# Side-chain changes in a minibinder against a DUF4406 domain-containing protein

Target, a DUF4406 domain-containing protein from Lachnospiraceae: MTNTTDRKYRPLVYICSPYSGDTEANIKKARDFCRFALDQGQIPLAPHLMFPQFMTDADPAERELAIFMDIVLMGKCSEVWVLNERISEGMEIEIAKAKQRRQKVRYFNGSYEEVEQA

Starting minibinder, 87 residues: MVKLYVDPDASAIKGRLEELARELESRLKNETITIGVTKFRKSWVVDVEREGQILALAVLKDVSLEEVYREVERIARSVVEDLEKEQ

Predicted starting complex, target first:
């Protein structure tokens, strides 16, 4: 029996992790990081798992638009969670904007231990 | 209105950015934009934003603060010019 009257609030968190390059490995890492956030009581938002299904990085205009859309969605999240391994240029932009907006940014290593900004 | 975010590492150009902001603010009627200069690791992210949306953005690597200022000035003037046409 599901306890619907006791459902706890889940904050919306933005998942900042790489996509381009080794795309298959990066998608798997993003999915695993989303699962970690879910297990930690959050609603993970990872647009780089969604937008590539109908947008392409091969078109620079579409890549730029996707980054701008990611930043809009990130602004609606309570926190930004960064997979602190290899920081891509897209991640640098997102982290910089989060810092500018004074959003809480948390960094996690590959074992999902929270760490300080590298 | 022209708001500024200036990374602590860009303090040397903050005064110049404030002068630029005052100049650009005089050209805007009912618009509020935010000019951002942000450092992350070895990269500078410079941008102009209005109402939560990026109007212009550039990423600079291995550049001097003078180069950072010039790029911010370029994108900010371009954005303000475009906004003036809408007024």
């Amino acid at each position: 029996m599901t306890n619907t009257t006791d459902r706890k609030y889940r904050p919306l968190v933005y998942i900042c992790s790489p996509y381009s390059g080794d795309t298959e490995a990066n998608i798997k890492k993003a999915r695993d990081f989303c699962r970690f956030a879910l297990d930690q009581g959050q609603i993970p938002l990872a647009p780089h798992l969604m937008f590539p299904q109908f947008m392409t990085d091969a078109d620079p205009a579409e890549r730029e638009l996707a980054i701008f859309m990611d930043i809009v969605l990130m602004g609606k999240c309570s926190e930004v969670w960064v997979l602190n391994e290899r920081i891509s240029e897209g991640m640098e932009i997102e982290i910089a904007k989060a810092k500018q907006r004074r959003q809480k940014v948390r960094y996690f290593n590959g074992s999902y231990e929270e760490v300080e900004q590298a | 209105m022209v708001k500024l975010y200036v990374d602590p590492d860009a303090s040397a150009i903050k005064g110049r950015l404030e002068e630029l902001a005052r100049e650009l603010e005089s050209r805007l009627k009912n618009e509020t934009i935010t000019i951002g200069v942000t450092k992350f690791r070895k990269s500078w992210v410079v941008d102009v934003e209005r109402e939560g949306q990026i109007l212009a953005l550039a990423v600079l690597k291995d550049v001097s603060l003078e180069e950072v200022y010039r790029e911010v000035e370029r994108i900010a003037r371009s954005v303000v010019e475009d906004l003036e046409k809408e007024q």

The site was a largely helical target surface, with hydrophobic Ile71, Ile93 and Ala96 among polar residues such as Glu92, Lys97, Lys99, Gln100 and Arg101. The binder met it with its β-strands and their loops. All structures and binding outcomes here were computed, not measured.

## Step 1: isoleucine in place of Val59

Isoleucine in place of the binder's Val59 was predicted to boost binding greatly. On strand 4, valine had packed against the target's Ile93, and isoleucine kept that contact while also reaching Glu89. The extra carbon probably improved packing without sacrificing the β-branching that suits a strand. This became the running best.

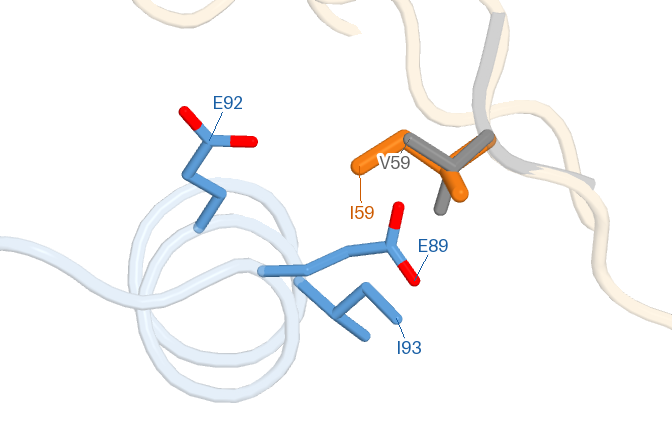
Isoleucine (orange) in place of Val59 (gray), with the target's Glu89, Glu92 and Ile93 (blue). The close-ups each come from a single predicted structure, whose polar contacts are dashed; the text goes by what most predictions agree on, which may be fewer bonds.

## Step 2: arginine in place of Thr34

With arginine in place of the binder's Thr34, predicted binding was much weaker. The threonine, on strand 2, had only grazed the target's Gln100, and the variant could not be placed reliably on the target. A long cation may have been unwelcome near the target's Arg101.

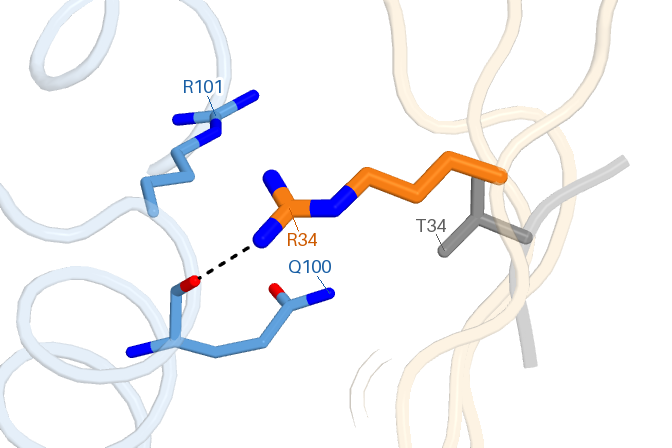
Arginine in place of Thr34, with the target's Gln100 and Arg101.

## Step 3: phenylalanine in place of Tyr5

Phenylalanine in place of the binder's Tyr5 was expected to reduce affinity sharply. The strand 1 tyrosine had rested against the target's Gln100. Removing its hydroxyl left no trustworthy binding arrangement, so the cause remained uncertain.

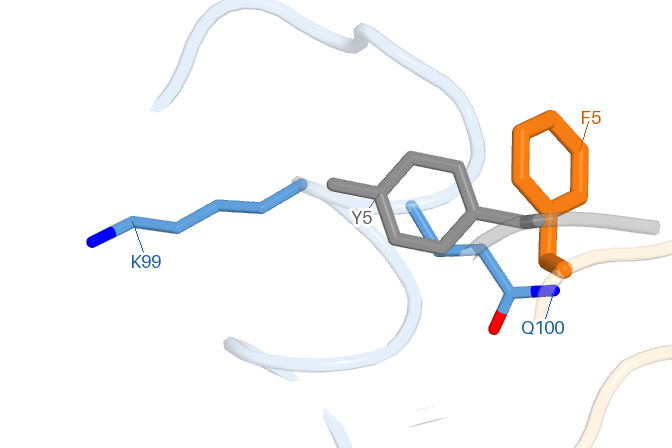
Phenylalanine in place of Tyr5, with the target's Lys99 and Gln100.

## Step 4: leucine in place of Val68

Putting leucine in place of the binder's Val68 was predicted to diminish binding severely. This helix 2 residue had no consistent contact with the target, yet the modelled complex became unreliable. The contacts did not explain the loss.

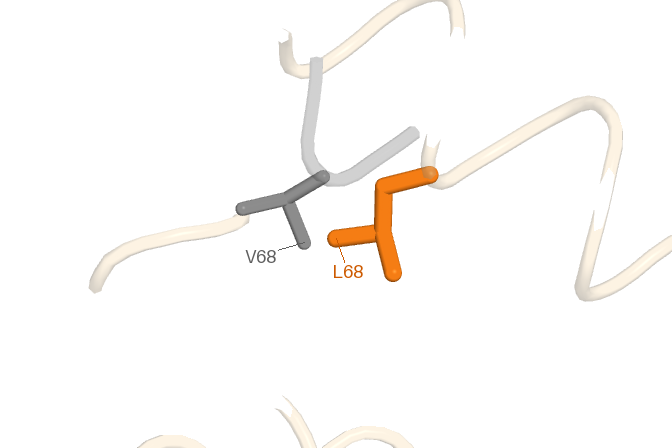
Leucine in place of Val68, with no target residue near enough to draw.

## Step 5: leucine in place of Lys39

Predicted binding was far weaker with leucine in place of the binder's Lys39. The strand 2 lysine had shared a backbone hydrogen bond with the target's Lys99, whereas leucine made no lasting contact. The new side chain may have disturbed that bond indirectly, by altering how the strand lay.

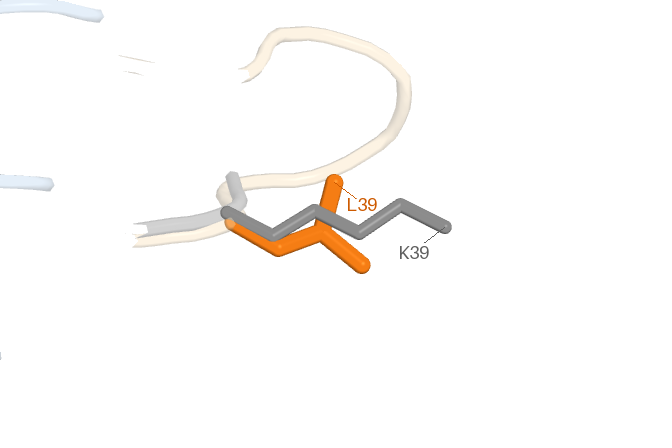
Leucine in place of Lys39, with no target residue within drawing range.

## Step 6: serine in place of Asp7

Serine in place of the binder's Asp7 was expected to reduce affinity substantially. The loop aspartate had formed a salt bridge with the target's Lys99, which short, neutral serine did not replace.

The binder also shifted. Its Phe40 gained packing on the target's Ile93 and Ala96, and its Arg41 bonded to the Ile87 backbone. Meanwhile its Thr38 left Ala96 and Lys99, and its Lys39 lost the backbone bond. The salt bridge had probably helped anchor the earlier arrangement.

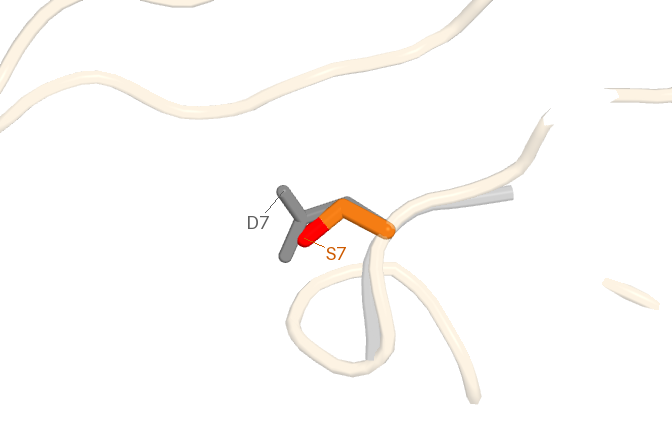
Serine in place of Asp7, with the old binder overlaid on the new pose and no target residue near enough to draw.

## Step 7: tryptophan in place of Lys39

Tryptophan in place of the binder's Lys39 was predicted to diminish binding markedly. Where lysine had supported a backbone bond to the target's Lys99, tryptophan gave no dependable complex. Together with the leucine result, this suggested that the position tolerated hydrophobic replacements poorly.

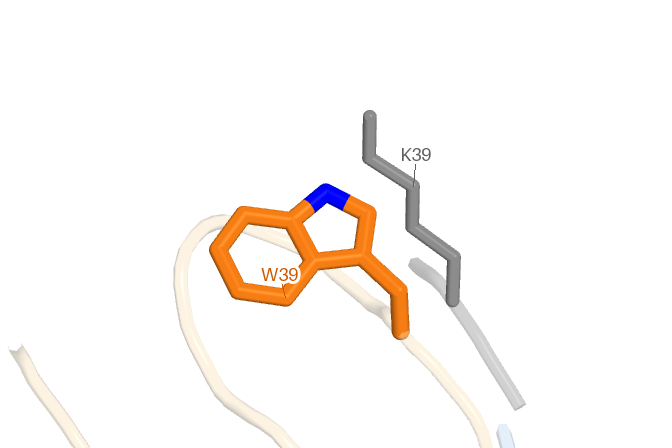
Tryptophan in place of Lys39, with no target residue close enough to show.

## Step 8: glutamine in place of Val45

With glutamine in place of the binder's Val45, predicted binding was much weaker. Valine had packed from strand 3 onto the target's Ile93 and Ala96, and the variant had no convincing placement. A longer, polar side chain probably suited this hydrophobic patch badly, since burying an amide without hydrogen-bond partners is costly.

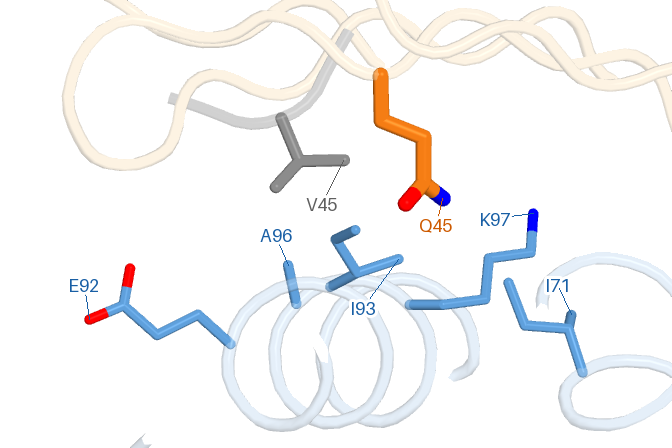
Glutamine in place of Val45, with the target's Ile71, Glu92, Ile93, Ala96 and Lys97.

## Step 9: isoleucine in place of Phe40

Isoleucine in place of the binder's Phe40 was expected to enhance affinity. The strand 2 ring had lain against the target's Glu92, Ile95 and Gln117, while isoleucine packed on Glu92 and Ile93.

The smaller side chain seemed to let the binder settle differently. Its Thr38 traded packing on the target's Ala96 and Lys99 for a hydrogen bond to Gln100. Its Arg41 bonded to the Ile87 backbone and packed on Glu89. The binder's Asp7 lost its salt bridge to Lys99, so that pairing was apparently dispensable in this arrangement. The change was carried forward.

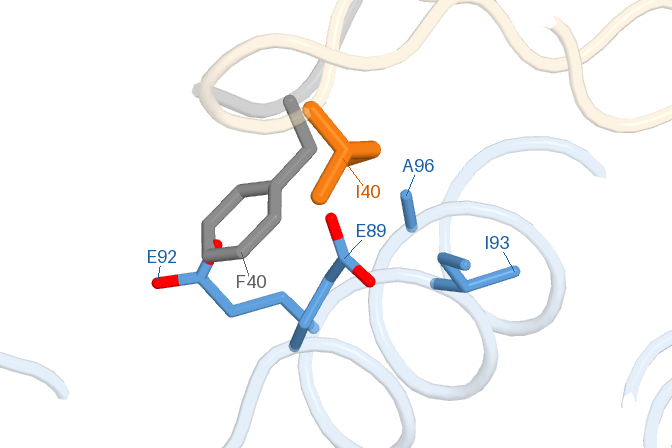
Isoleucine in place of Phe40, with the old binder overlaid on the new pose and the target's Glu89, Glu92, Ile93 and Ala96 drawn.

## Step 10: phenylalanine in place of Ile54

Predicted binding was stronger with phenylalanine in place of the binder's Ile54. Both side chains packed from strand 4 onto the target's Phe68, Ile71 and Val72, but the ring probably covered that hydrophobic patch more fully. The binder's Leu57 also gained contact with the target's Ile67, while its Gly52 lost a backbone bond to Arg101. This became the running best.

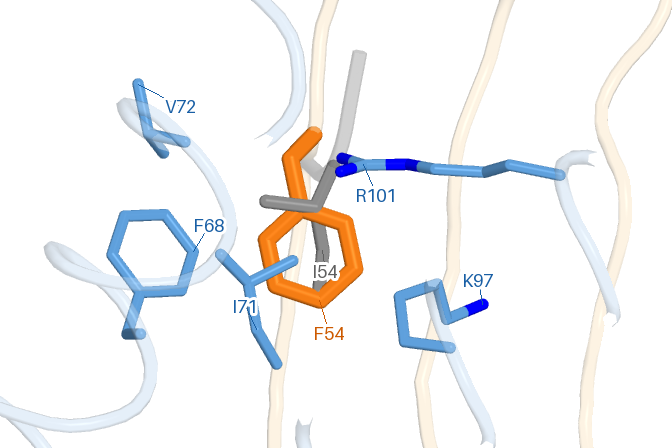
Phenylalanine in place of Ile54, with the target's Phe68, Ile71, Val72, Lys97 and Arg101.

## Step 11: alanine in place of Glu49

Alanine in place of the binder's Glu49 was predicted to diminish binding greatly. The strand 3 glutamate had formed salt bridges with the target's Lys97 and Arg101 and packed against the latter. Alanine kept none of this, and the binder's Leu57 lost Ile67. New contacts with Lys97 from the binder's Thr38 and Asp47 apparently could not make up for the missing charge.

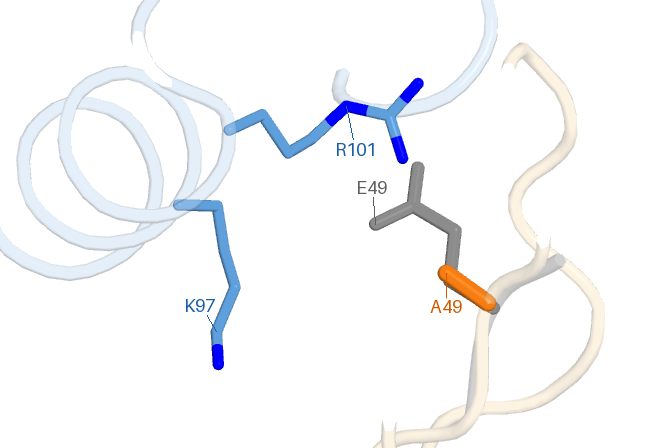
Alanine in place of Glu49, with the target's Lys97 and Arg101.

## Step 12: glutamine in place of Ser43

Glutamine in place of the binder's Ser43 was expected to reduce affinity. It kept this strand 3 position's hydrogen bond to the target's Glu89 and added packing there. The binder's Asp47 gained packing on Lys97, but its Arg41 lost Ser88. The extra bulk may have nudged the neighboring loop, though the contacts gave no clear explanation.

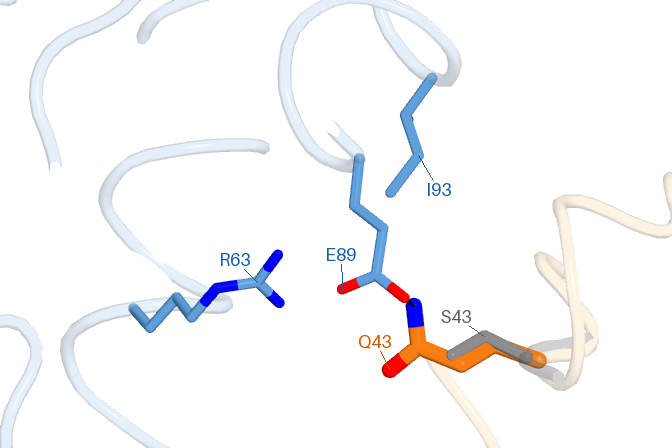
Glutamine in place of Ser43, with the target's Arg63, Glu89 and Ile93.

## Step 13: aspartate in place of Glu49

Aspartate in place of the binder's Glu49 left predicted binding about the same. The shorter acid gave up packing on the target's Arg101 but kept the salt bridges to it and Lys97. Set beside the alanine result, this suggested that charge mattered more than length. The running best kept glutamate.

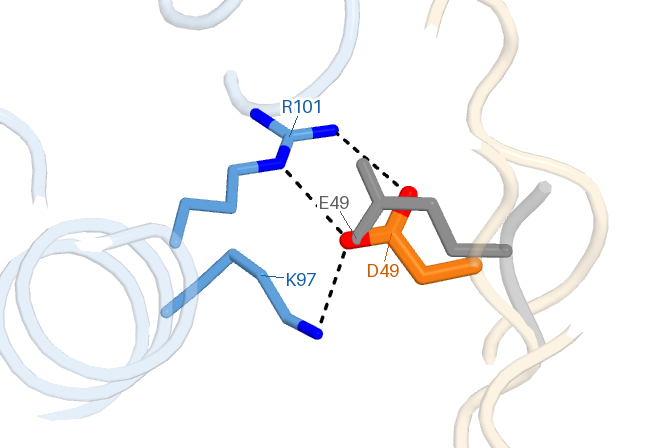
Aspartate in place of Glu49, with the target's Lys97 and Arg101.

## Step 14: threonine in place of Tyr5

With threonine in place of the binder's Tyr5, expected affinity was essentially unchanged. Tyrosine by then only brushed the target's Gln100, and threonine made no persistent contact, so there was probably little to lose. The phenylalanine result had come before the binder shifted, making the two hard to compare. Tyrosine stayed.

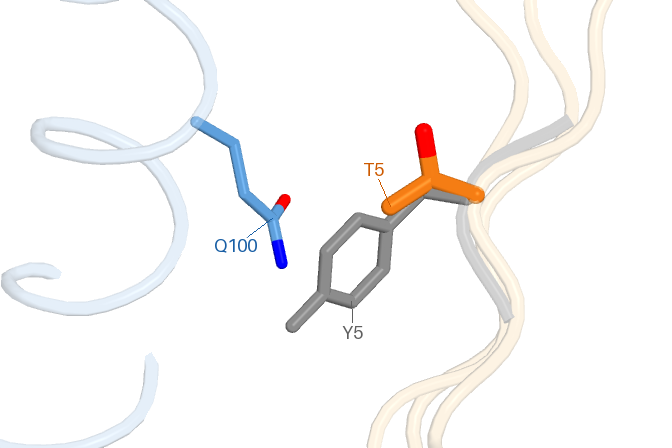
Threonine in place of Tyr5, with the target's Gln100.

## Step 15: asparagine in place of Asp47

Asparagine in place of the binder's Asp47 was predicted to diminish binding sharply. The strand 3 salt bridge to the target's Lys97 dwindled to a faint contact, and the binder's Arg41 lost packing on Glu92. Because asparagine is nearly the same size as aspartate, lost charge was the likely cause.

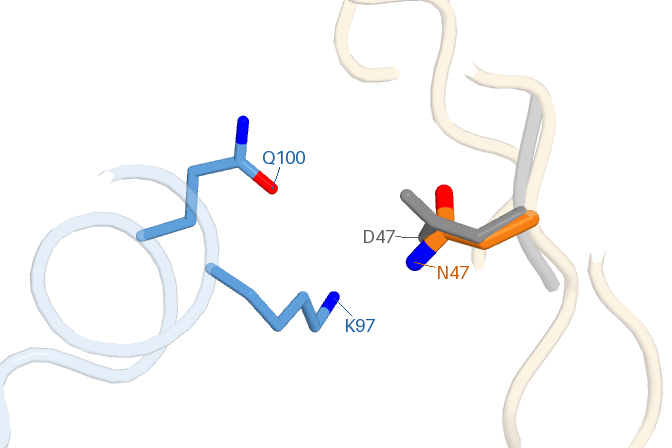
Asparagine in place of Asp47, with the target's Lys97 and Gln100.

## Step 16: tyrosine in place of Asp47

Predicted binding was far weaker with tyrosine in place of the binder's Asp47. The salt bridge disappeared, and the ring only skimmed the target's Lys97 and Gln100. The binder's Phe54 gained contact with Lys97, but its Thr38 lost the bond to Gln100 and its Arg41 lost packing on Glu92. Neither neutral replacement seemed able to stand in for the acid.

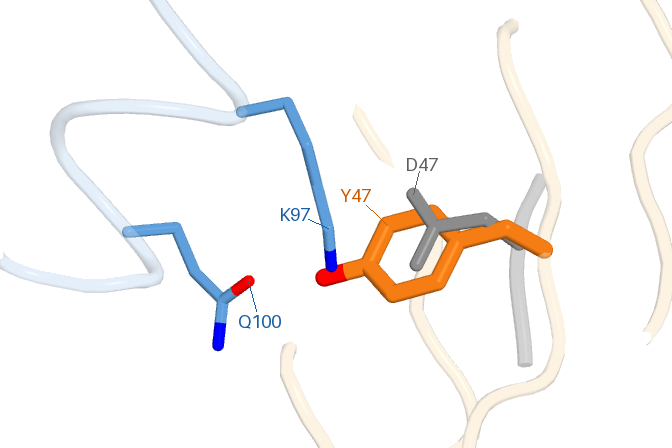
Tyrosine in place of Asp47, with the target's Lys97 and Gln100.

## Step 17: leucine in place of Arg41

Leucine in place of the binder's Arg41 was expected to reduce affinity. The loop arginine had bonded to the target's Ile87 backbone, formed a salt bridge with Glu92, and packed along Ser88, Glu89 and Glu92. Leucine kept only the Glu89 packing, presumably lacking the reach, charge and hydrogen-bond donors that suited this acidic corner.

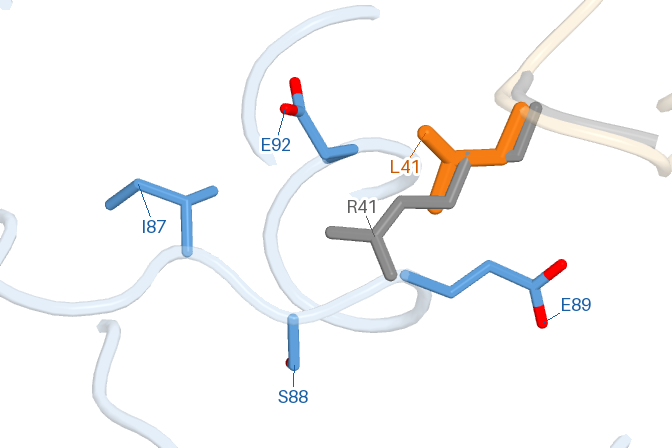
Leucine in place of Arg41, with the target's Ile87, Ser88, Glu89 and Glu92.

## The overall best design

The best design carried isoleucine in place of Val59, isoleucine in place of Phe40 and phenylalanine in place of Ile54. Its interface was confidently modelled, and its predicted binding was much stronger than the starting design's.

Final sequence: MVKLYVDPDASAIKGRLEELARELESRLKNETITIGVTKIRKSWVVDVEREGQFLALAILKDVSLEEVYREVERIARSVVEDLEKEQ

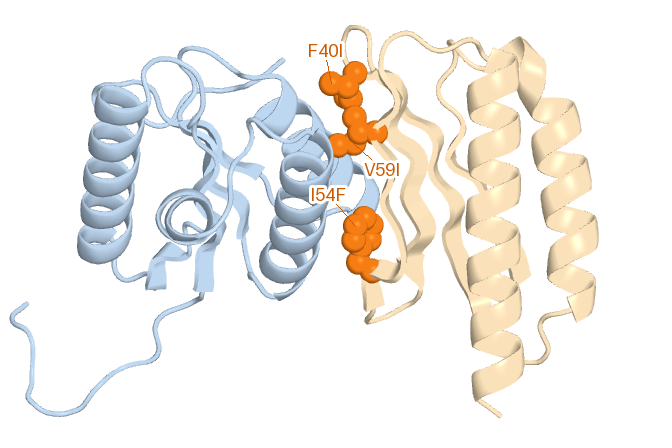
The final complex, with the target in pale blue, the binder in pale orange and the changed side chains as orange spheres.

## What this target wants from a binder

The predictions favored a hydrophobic center. The binder's Ile40 and Val45 covered the target's Ile93, while its Phe54 and Leu57 covered the patch formed by Ile67, Phe68, Ile71 and Val72. The binder's Ile59 ended up against Ile67 and Glu64, with a backbone bond to the latter. Size preferences were local, with an aromatic ring favored at binder position 54 and isoleucine at 40 and 59.

Around that center, the predictions favored complementary charges: aspartate at binder position 47 for the target's Lys97, either acid at 49 for Lys97 and Arg101, and arginine at 41 for Glu92 and the Ile87 backbone. The binder's small, polar Ser43 and Thr38 added hydrogen bonds to the target's Glu89 and Gln100.

The predictions argued against neutralizing binder positions 41, 47 or 49, or putting glutamine at 43 or 45. Before the binder shifted, they also disfavored hydrophobic replacements at 39 and the changes tried at 5, 7, 34 and 68, so positions with little or no target contact were not automatically safe to alter.